Researcher: Which surface does the binder cover on this endonuclease/exonuclease/phosphatase domain-containing protein from Bagridae? The binder is a 79-residue minibinder.

Target: MTQFHGAGGSWATVGRRSRRGRRVHRQREKRKGKSVGLRIGTLNVGTMTGKGRELADMMERRKVDILCVQETRWKGSKARSIGAGFKLFYYAVDSKRNGVGVVLKEEFVRNVLEVKRVSDRVMSLKLEFEGVMNVVSGYAPQVGCELEEKERFWSELDEVMESIPTGERW

Starting binder: SKYRRELLRDAKRVIKTLRKLIRKAEKTKSPQTKISVIRIFMQLHAQFYDELSKVSPEIKRQLDELEAALQEIIREMNQ

Modeller: Binder helix 1 lies along the target helix bearing Lys150, Trp154, Asp158 and Met161. Binder helix 2 follows the target strand from Asn134 to Gly138 and the loop beyond. All structures and outcomes here are model predictions, not experimental results.

Researcher: What happens with R13Q and Q43T together?

Modeller: This design is computed to be unfavorable. In helix 1, Gln13 stays against target Trp154 but lacks the arginine's salt bridge to Glu151. In helix 2, Thr43 loses the glutamine's hydrogen bond to the backbone of target Gly138. Either loss could matter.

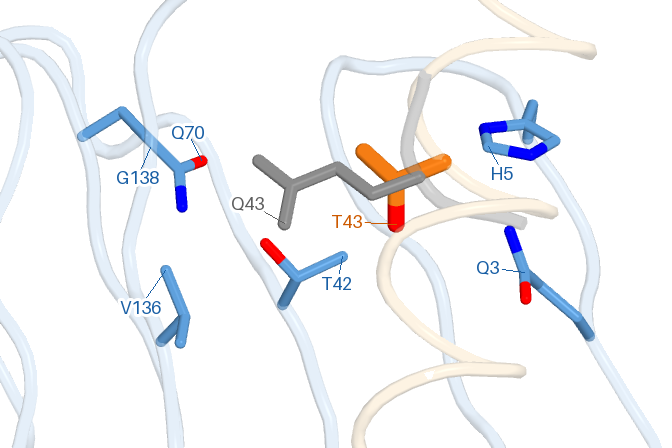
Q43T near target Thr42, Val136 and Gly138, with the old side chain gray, the new one orange and target residues blue. Dashes in these pictures mark polar contacts in a single prediction; the text follows the consensus of the predictions, so the two can differ.

Researcher: And K27E, in helix 1?

Modeller: Against the running best, still the starting binder, it is computed to be unfavorable. Both side chains merely graze target Thr166. The binder shifts, but the contacts don't explain the result.

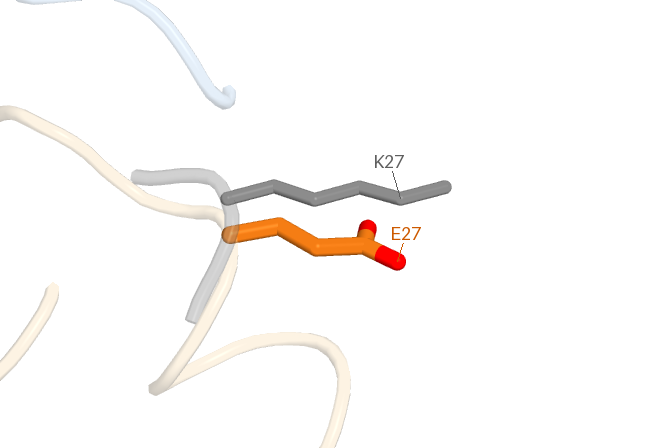
K27E, with no target residue close enough to draw.

Researcher: What about K20R with F48L?

Modeller: The pair is computed to be strongly favorable and becomes the running best. Arg20 in helix 1 keeps the salt bridge to target Asp158 and adds contact with Met161. Leu48 in helix 2 meets target Ala140 and Trp154, as phenylalanine did.

As the binder resettles, its Gln32 and Gln43 gain hydrogen bonds to the backbones of target Phe129 and Val136, respectively, while its Lys29 loses one to Thr166. Neither swap can be credited alone.

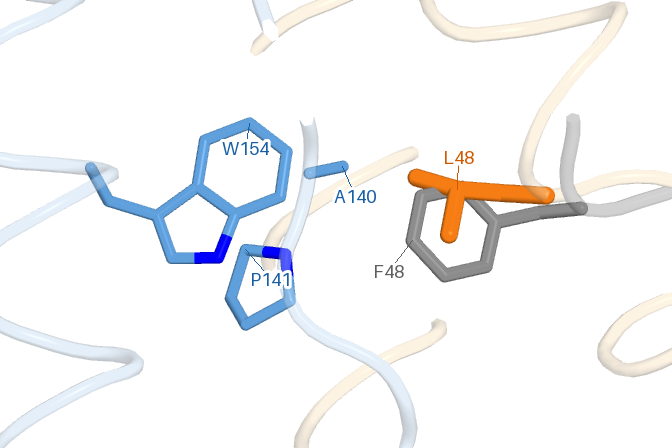
F48L beside target Ala140, Pro141 and Trp154.

Researcher: Keeping both, how does R20H fare?

Modeller: It is computed to be strongly unfavorable. Histidine holds no steady contact, giving up target Asp158 and Met161. Shorter and mostly neutral, it probably cannot replace arginine's reach and charge.

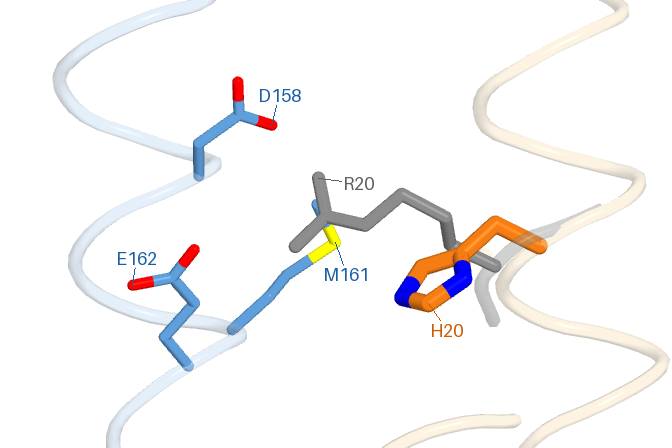
R20H near target Asp158, Met161 and Glu162.

Researcher: What does Q43T do alone?

Modeller: Alone, it is computed to be highly unfavorable. The binder's glutamine rests against target Thr42 and hydrogen-bonds to the backbones of Val136 and Gly138. Threonine makes neither bond, probably because it is too short, and binder Gln32 also loses its bond to target Phe129.

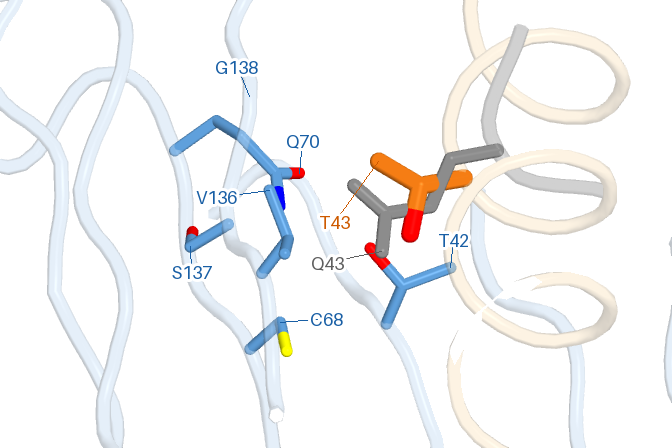
Q43T among target Thr42, Val136 and Gly138.

Researcher: And Q43Y with Q79Y?

Modeller: That combination is computed to be strongly unfavorable, and the binder cannot be placed reliably. Its terminal Gln79 had no steady contact, so losing the Gln43 amide to a bulky ring is the likelier cause, though the swaps aren't separated.

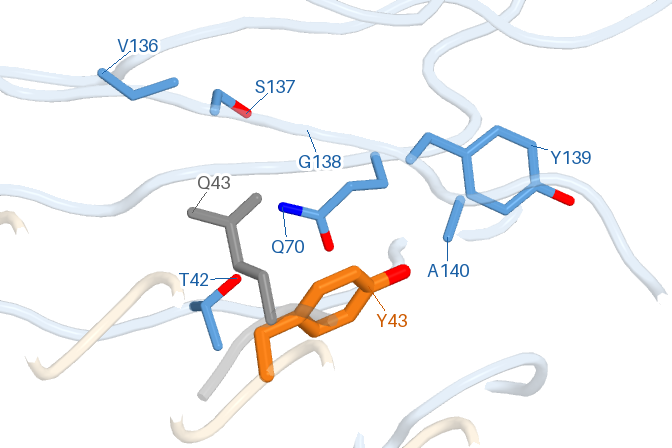
Q43Y near target Thr42, Val136 and Gly138.

Researcher: How about K24Q, in helix 1?

Modeller: The swap is computed to be very unfavorable. Lysine hydrogen-bonds to the backbones of target Met161 and Ile164 and lies against Ile164 and Thr166. Glutamine only brushes these residues, suggesting that length or positive charge matters here.

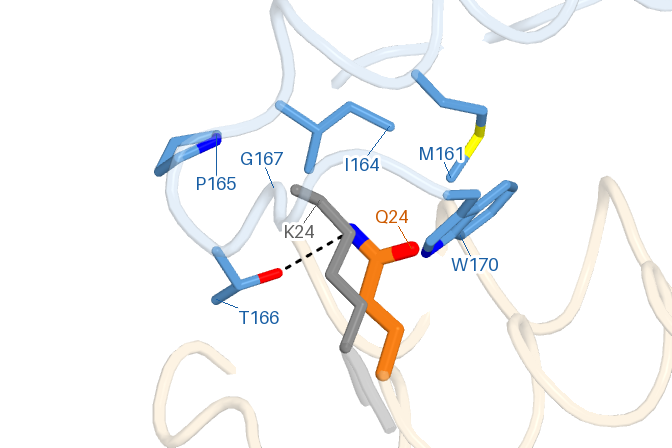
K24Q beside target Met161, Ile164 and Thr166.

Researcher: What comes of E76I, in helix 3?

Modeller: It is computed to be about neutral and isn't kept. Neither side chain steadily touches the target. The binder shifts, bringing its Ile35 against target Met133 and its Gln43 against Cys68, without evident benefit.

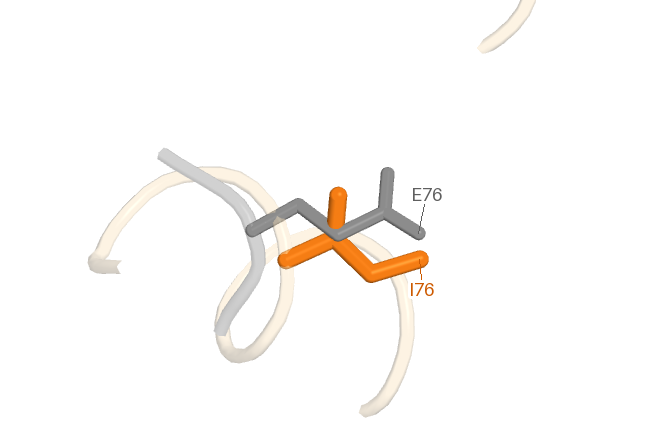
E76I, with no target residue within drawing range.

Researcher: What about R13I plus L48W?

Modeller: Together they are computed to be strongly unfavorable, leaving the binding position uncertain. Isoleucine cannot form the salt bridges that binder Arg13 makes with target Glu151 and Asp158. Tryptophan may also crowd target Ala140 and Trp154, where leucine fits. Either could be responsible.

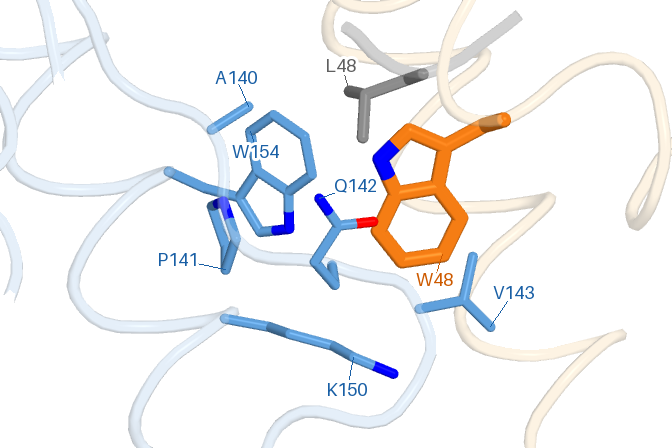
L48W near target Ala140, Val143 and Trp154.

Researcher: And T17V, in helix 1?

Modeller: This design is computed to be highly unfavorable. Threonine touches target Trp154 and Met161, while valine keeps only Trp154 as the binder shifts. The two are similar in size, so the hydroxyl may matter, although no hydrogen bond from it to the target is evident.

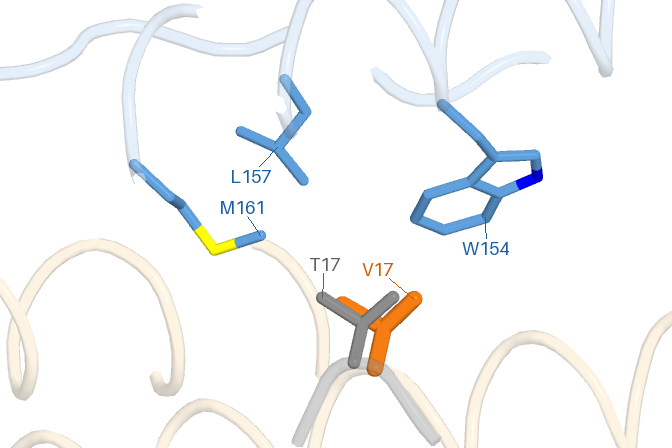
T17V beside target Trp154, Leu157 and Met161.

Researcher: How do Y3H and R9K fare, early in helix 1?

Modeller: They are computed to be unfavorable as a pair. Faint contacts from binder Tyr3 to target Val143 and from binder Arg9 to target Leu147 disappear, and binder Arg20 slips off target Met161. These peripheral residues may help set the helix's position.

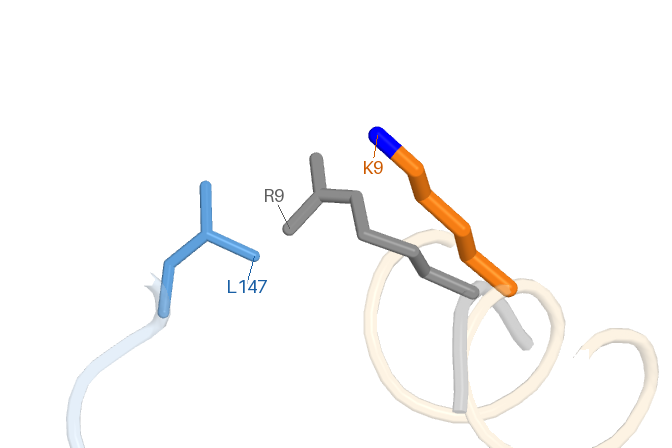
R9K near target Leu147.

Researcher: What does D10V do in that helix?

Modeller: It is computed to be strongly unfavorable, with no dependable placement of the binder. Aspartate lies against target Lys150 and forms a salt bridge with it. Valine cannot pair with that charge, which suggests the bridge is an anchor.

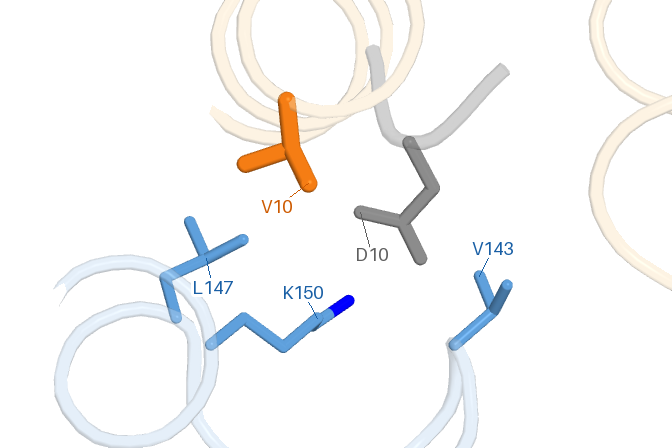
D10V near target Val143, Leu147 and Lys150.

Researcher: And I35Y with Q43T, both in helix 2?

Modeller: The result is computed to be very unfavorable. Tyr35 loses the isoleucine's contact with target Val14, Thr43 again lacks the backbone bonds, and binder Gln32 loses its bond to target Glu130. Since Q43T is costly alone, the tyrosine's share is unclear.

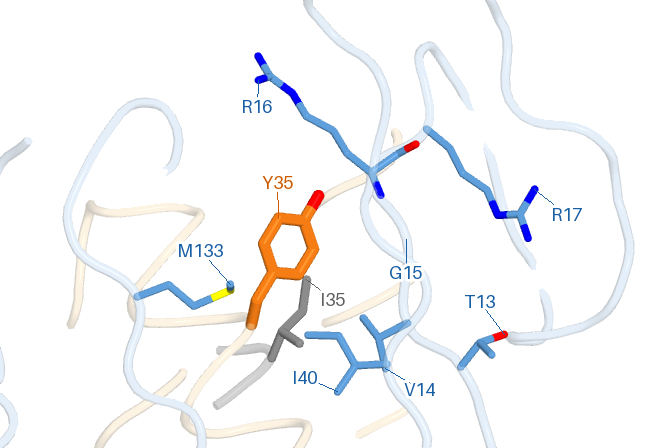
I35Y near target Val14 and Met133.

Researcher: What about T17Y with Q43T?

Modeller: This too is computed to be strongly unfavorable. Tyr17 keeps target Trp154, trades Met161 for Leu157 and hydrogen-bonds to Asp158. However, binder Arg13 loses its bridge to that aspartate, and Thr43 lacks the backbone bonds. The tyrosine's new contacts don't rescue the design, but its own effect is unresolved.

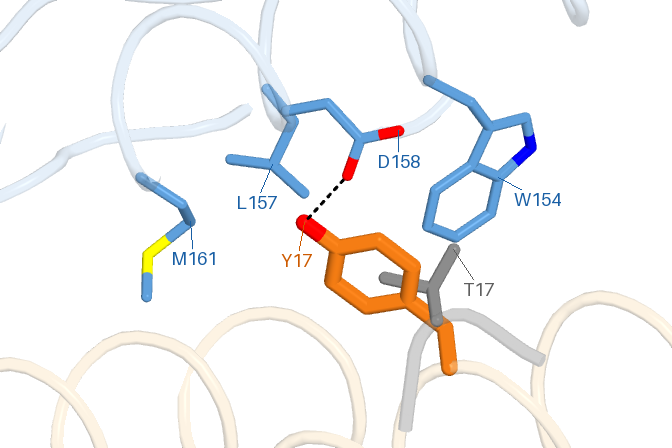
T17Y among target Trp154, Leu157, Asp158 and Met161.

Researcher: How does K24Y with I40L turn out?

Modeller: It is computed to be highly unfavorable. Tyr24 touches target Met161 and Thr166 without the lysine's hydrogen bonds. Leu40 in helix 2 keeps target Val136 and adds Leu157, while binder Leu44 leaves target Trp154. Losing the lysine is a plausible cause, given K24Q, but Leu40 may contribute.

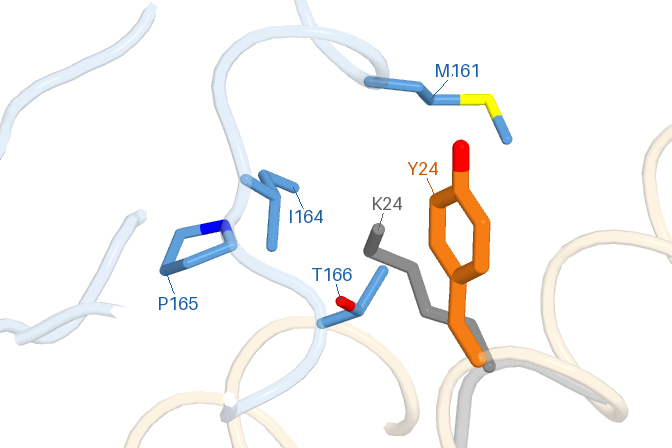
K24Y beside target Met161, Ile164 and Thr166.

Researcher: And V37F, in helix 2?

Modeller: That swap is computed to be favorable, and the design becomes the running best. Valine hardly reaches target Ile164, whereas the phenylalanine ring lies against both Ile164 and Thr166, probably filling spare room. Binder Lys24 trades its backbone bonds for a salt bridge to target Glu162, so those particular bonds appear replaceable.

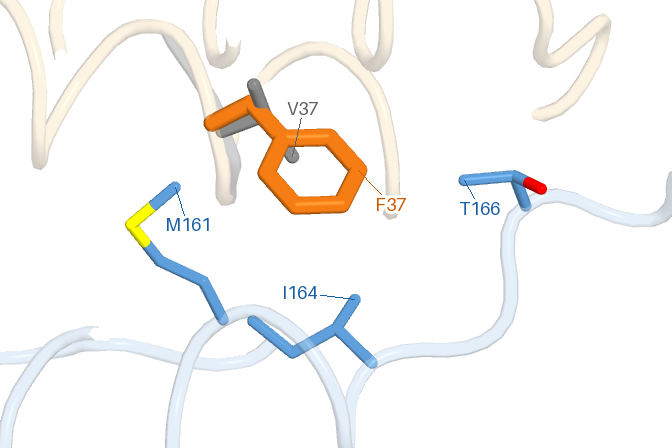
V37F near target Met161, Ile164 and Thr166.

Researcher: From there, what about F37H with I38L?

Modeller: The pair is computed to be unfavorable. His37 keeps target Ile164 but loses Thr166, and binder Leu48 leaves target Trp154. Binder position 38 has no steady contact either way, so the smaller, more polar ring is the likelier cause, though it isn't isolated.

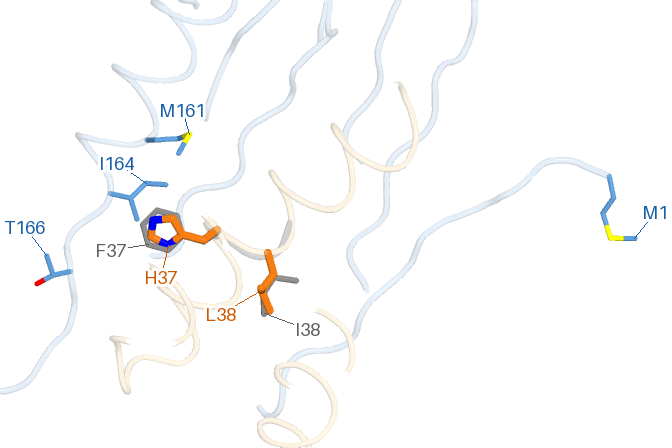
F37H and I38L, with target Met161, Ile164 and Thr166.

Researcher: And K27A with E51Q?

Modeller: These are computed to make little difference and aren't kept. Ala27 gives up the lysine's contact with target Glu168, while Gln51 in helix 2 touches target Val143 just as glutamate did. Neither charge appears essential.

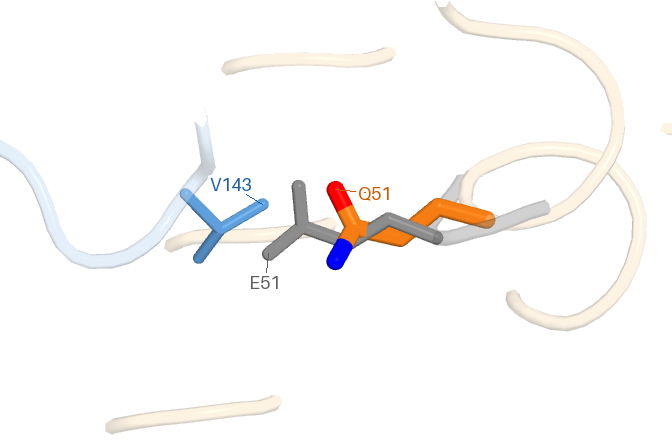
E51Q beside target Val143.

Researcher: Which design is best overall?

Modeller: The one carrying K20R, F48L and V37F. It is computed to be strongly favorable relative to the start, with a confidently predicted interface.

Final binder: SKYRRELLRDAKRVIKTLRRLIRKAEKTKSPQTKISFIRIFMQLHAQLYDELSKVSPEIKRQLDELEAALQEIIREMNQ

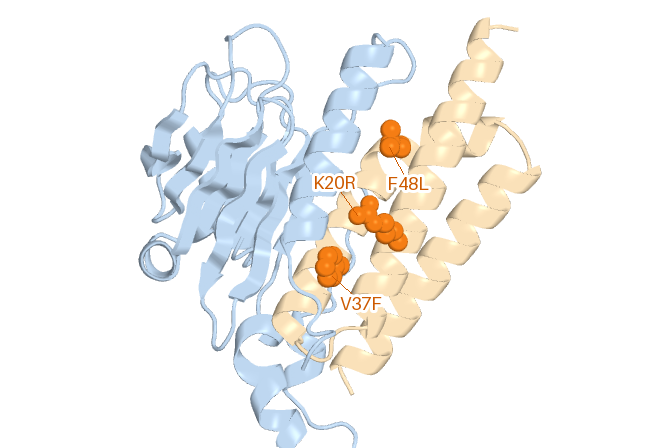
The final complex, target pale blue and binder pale orange, with side chains that differ from the start as orange spheres.

Researcher: So what does this target want from a binder?

Modeller: Along helix 1, the predictions favor charges that complement the target helix: binder Asp10 for target Lys150, Arg13 and Arg20 for Asp158, and Arg20 and Lys24 for Glu162. Among them, threonine at binder position 17 is preferred to valine against target Trp154 and Met161.

Along helix 2, they favor polar side chains that bond to the target's backbone, most clearly binder Gln43 at target Val136 and Gly138, with binder Gln32, Ser36, Arg39 and Gln47 making similar bonds. The hydrophobic contacts come from binder Phe37 against target Ile164 and Thr166, Ile40 against Val136 and Leu157, and Leu44 and Leu48 against Trp154.

The predictions argue against removing the charge at binder positions 10, 20 or 24, shortening Gln43 or placing glutamate at 27. Bulky aromatics at binder positions 17, 24, 35, 43 and 48 look risky, though each came with another swap, while position 37 is where a larger hydrophobic ring is predicted to help.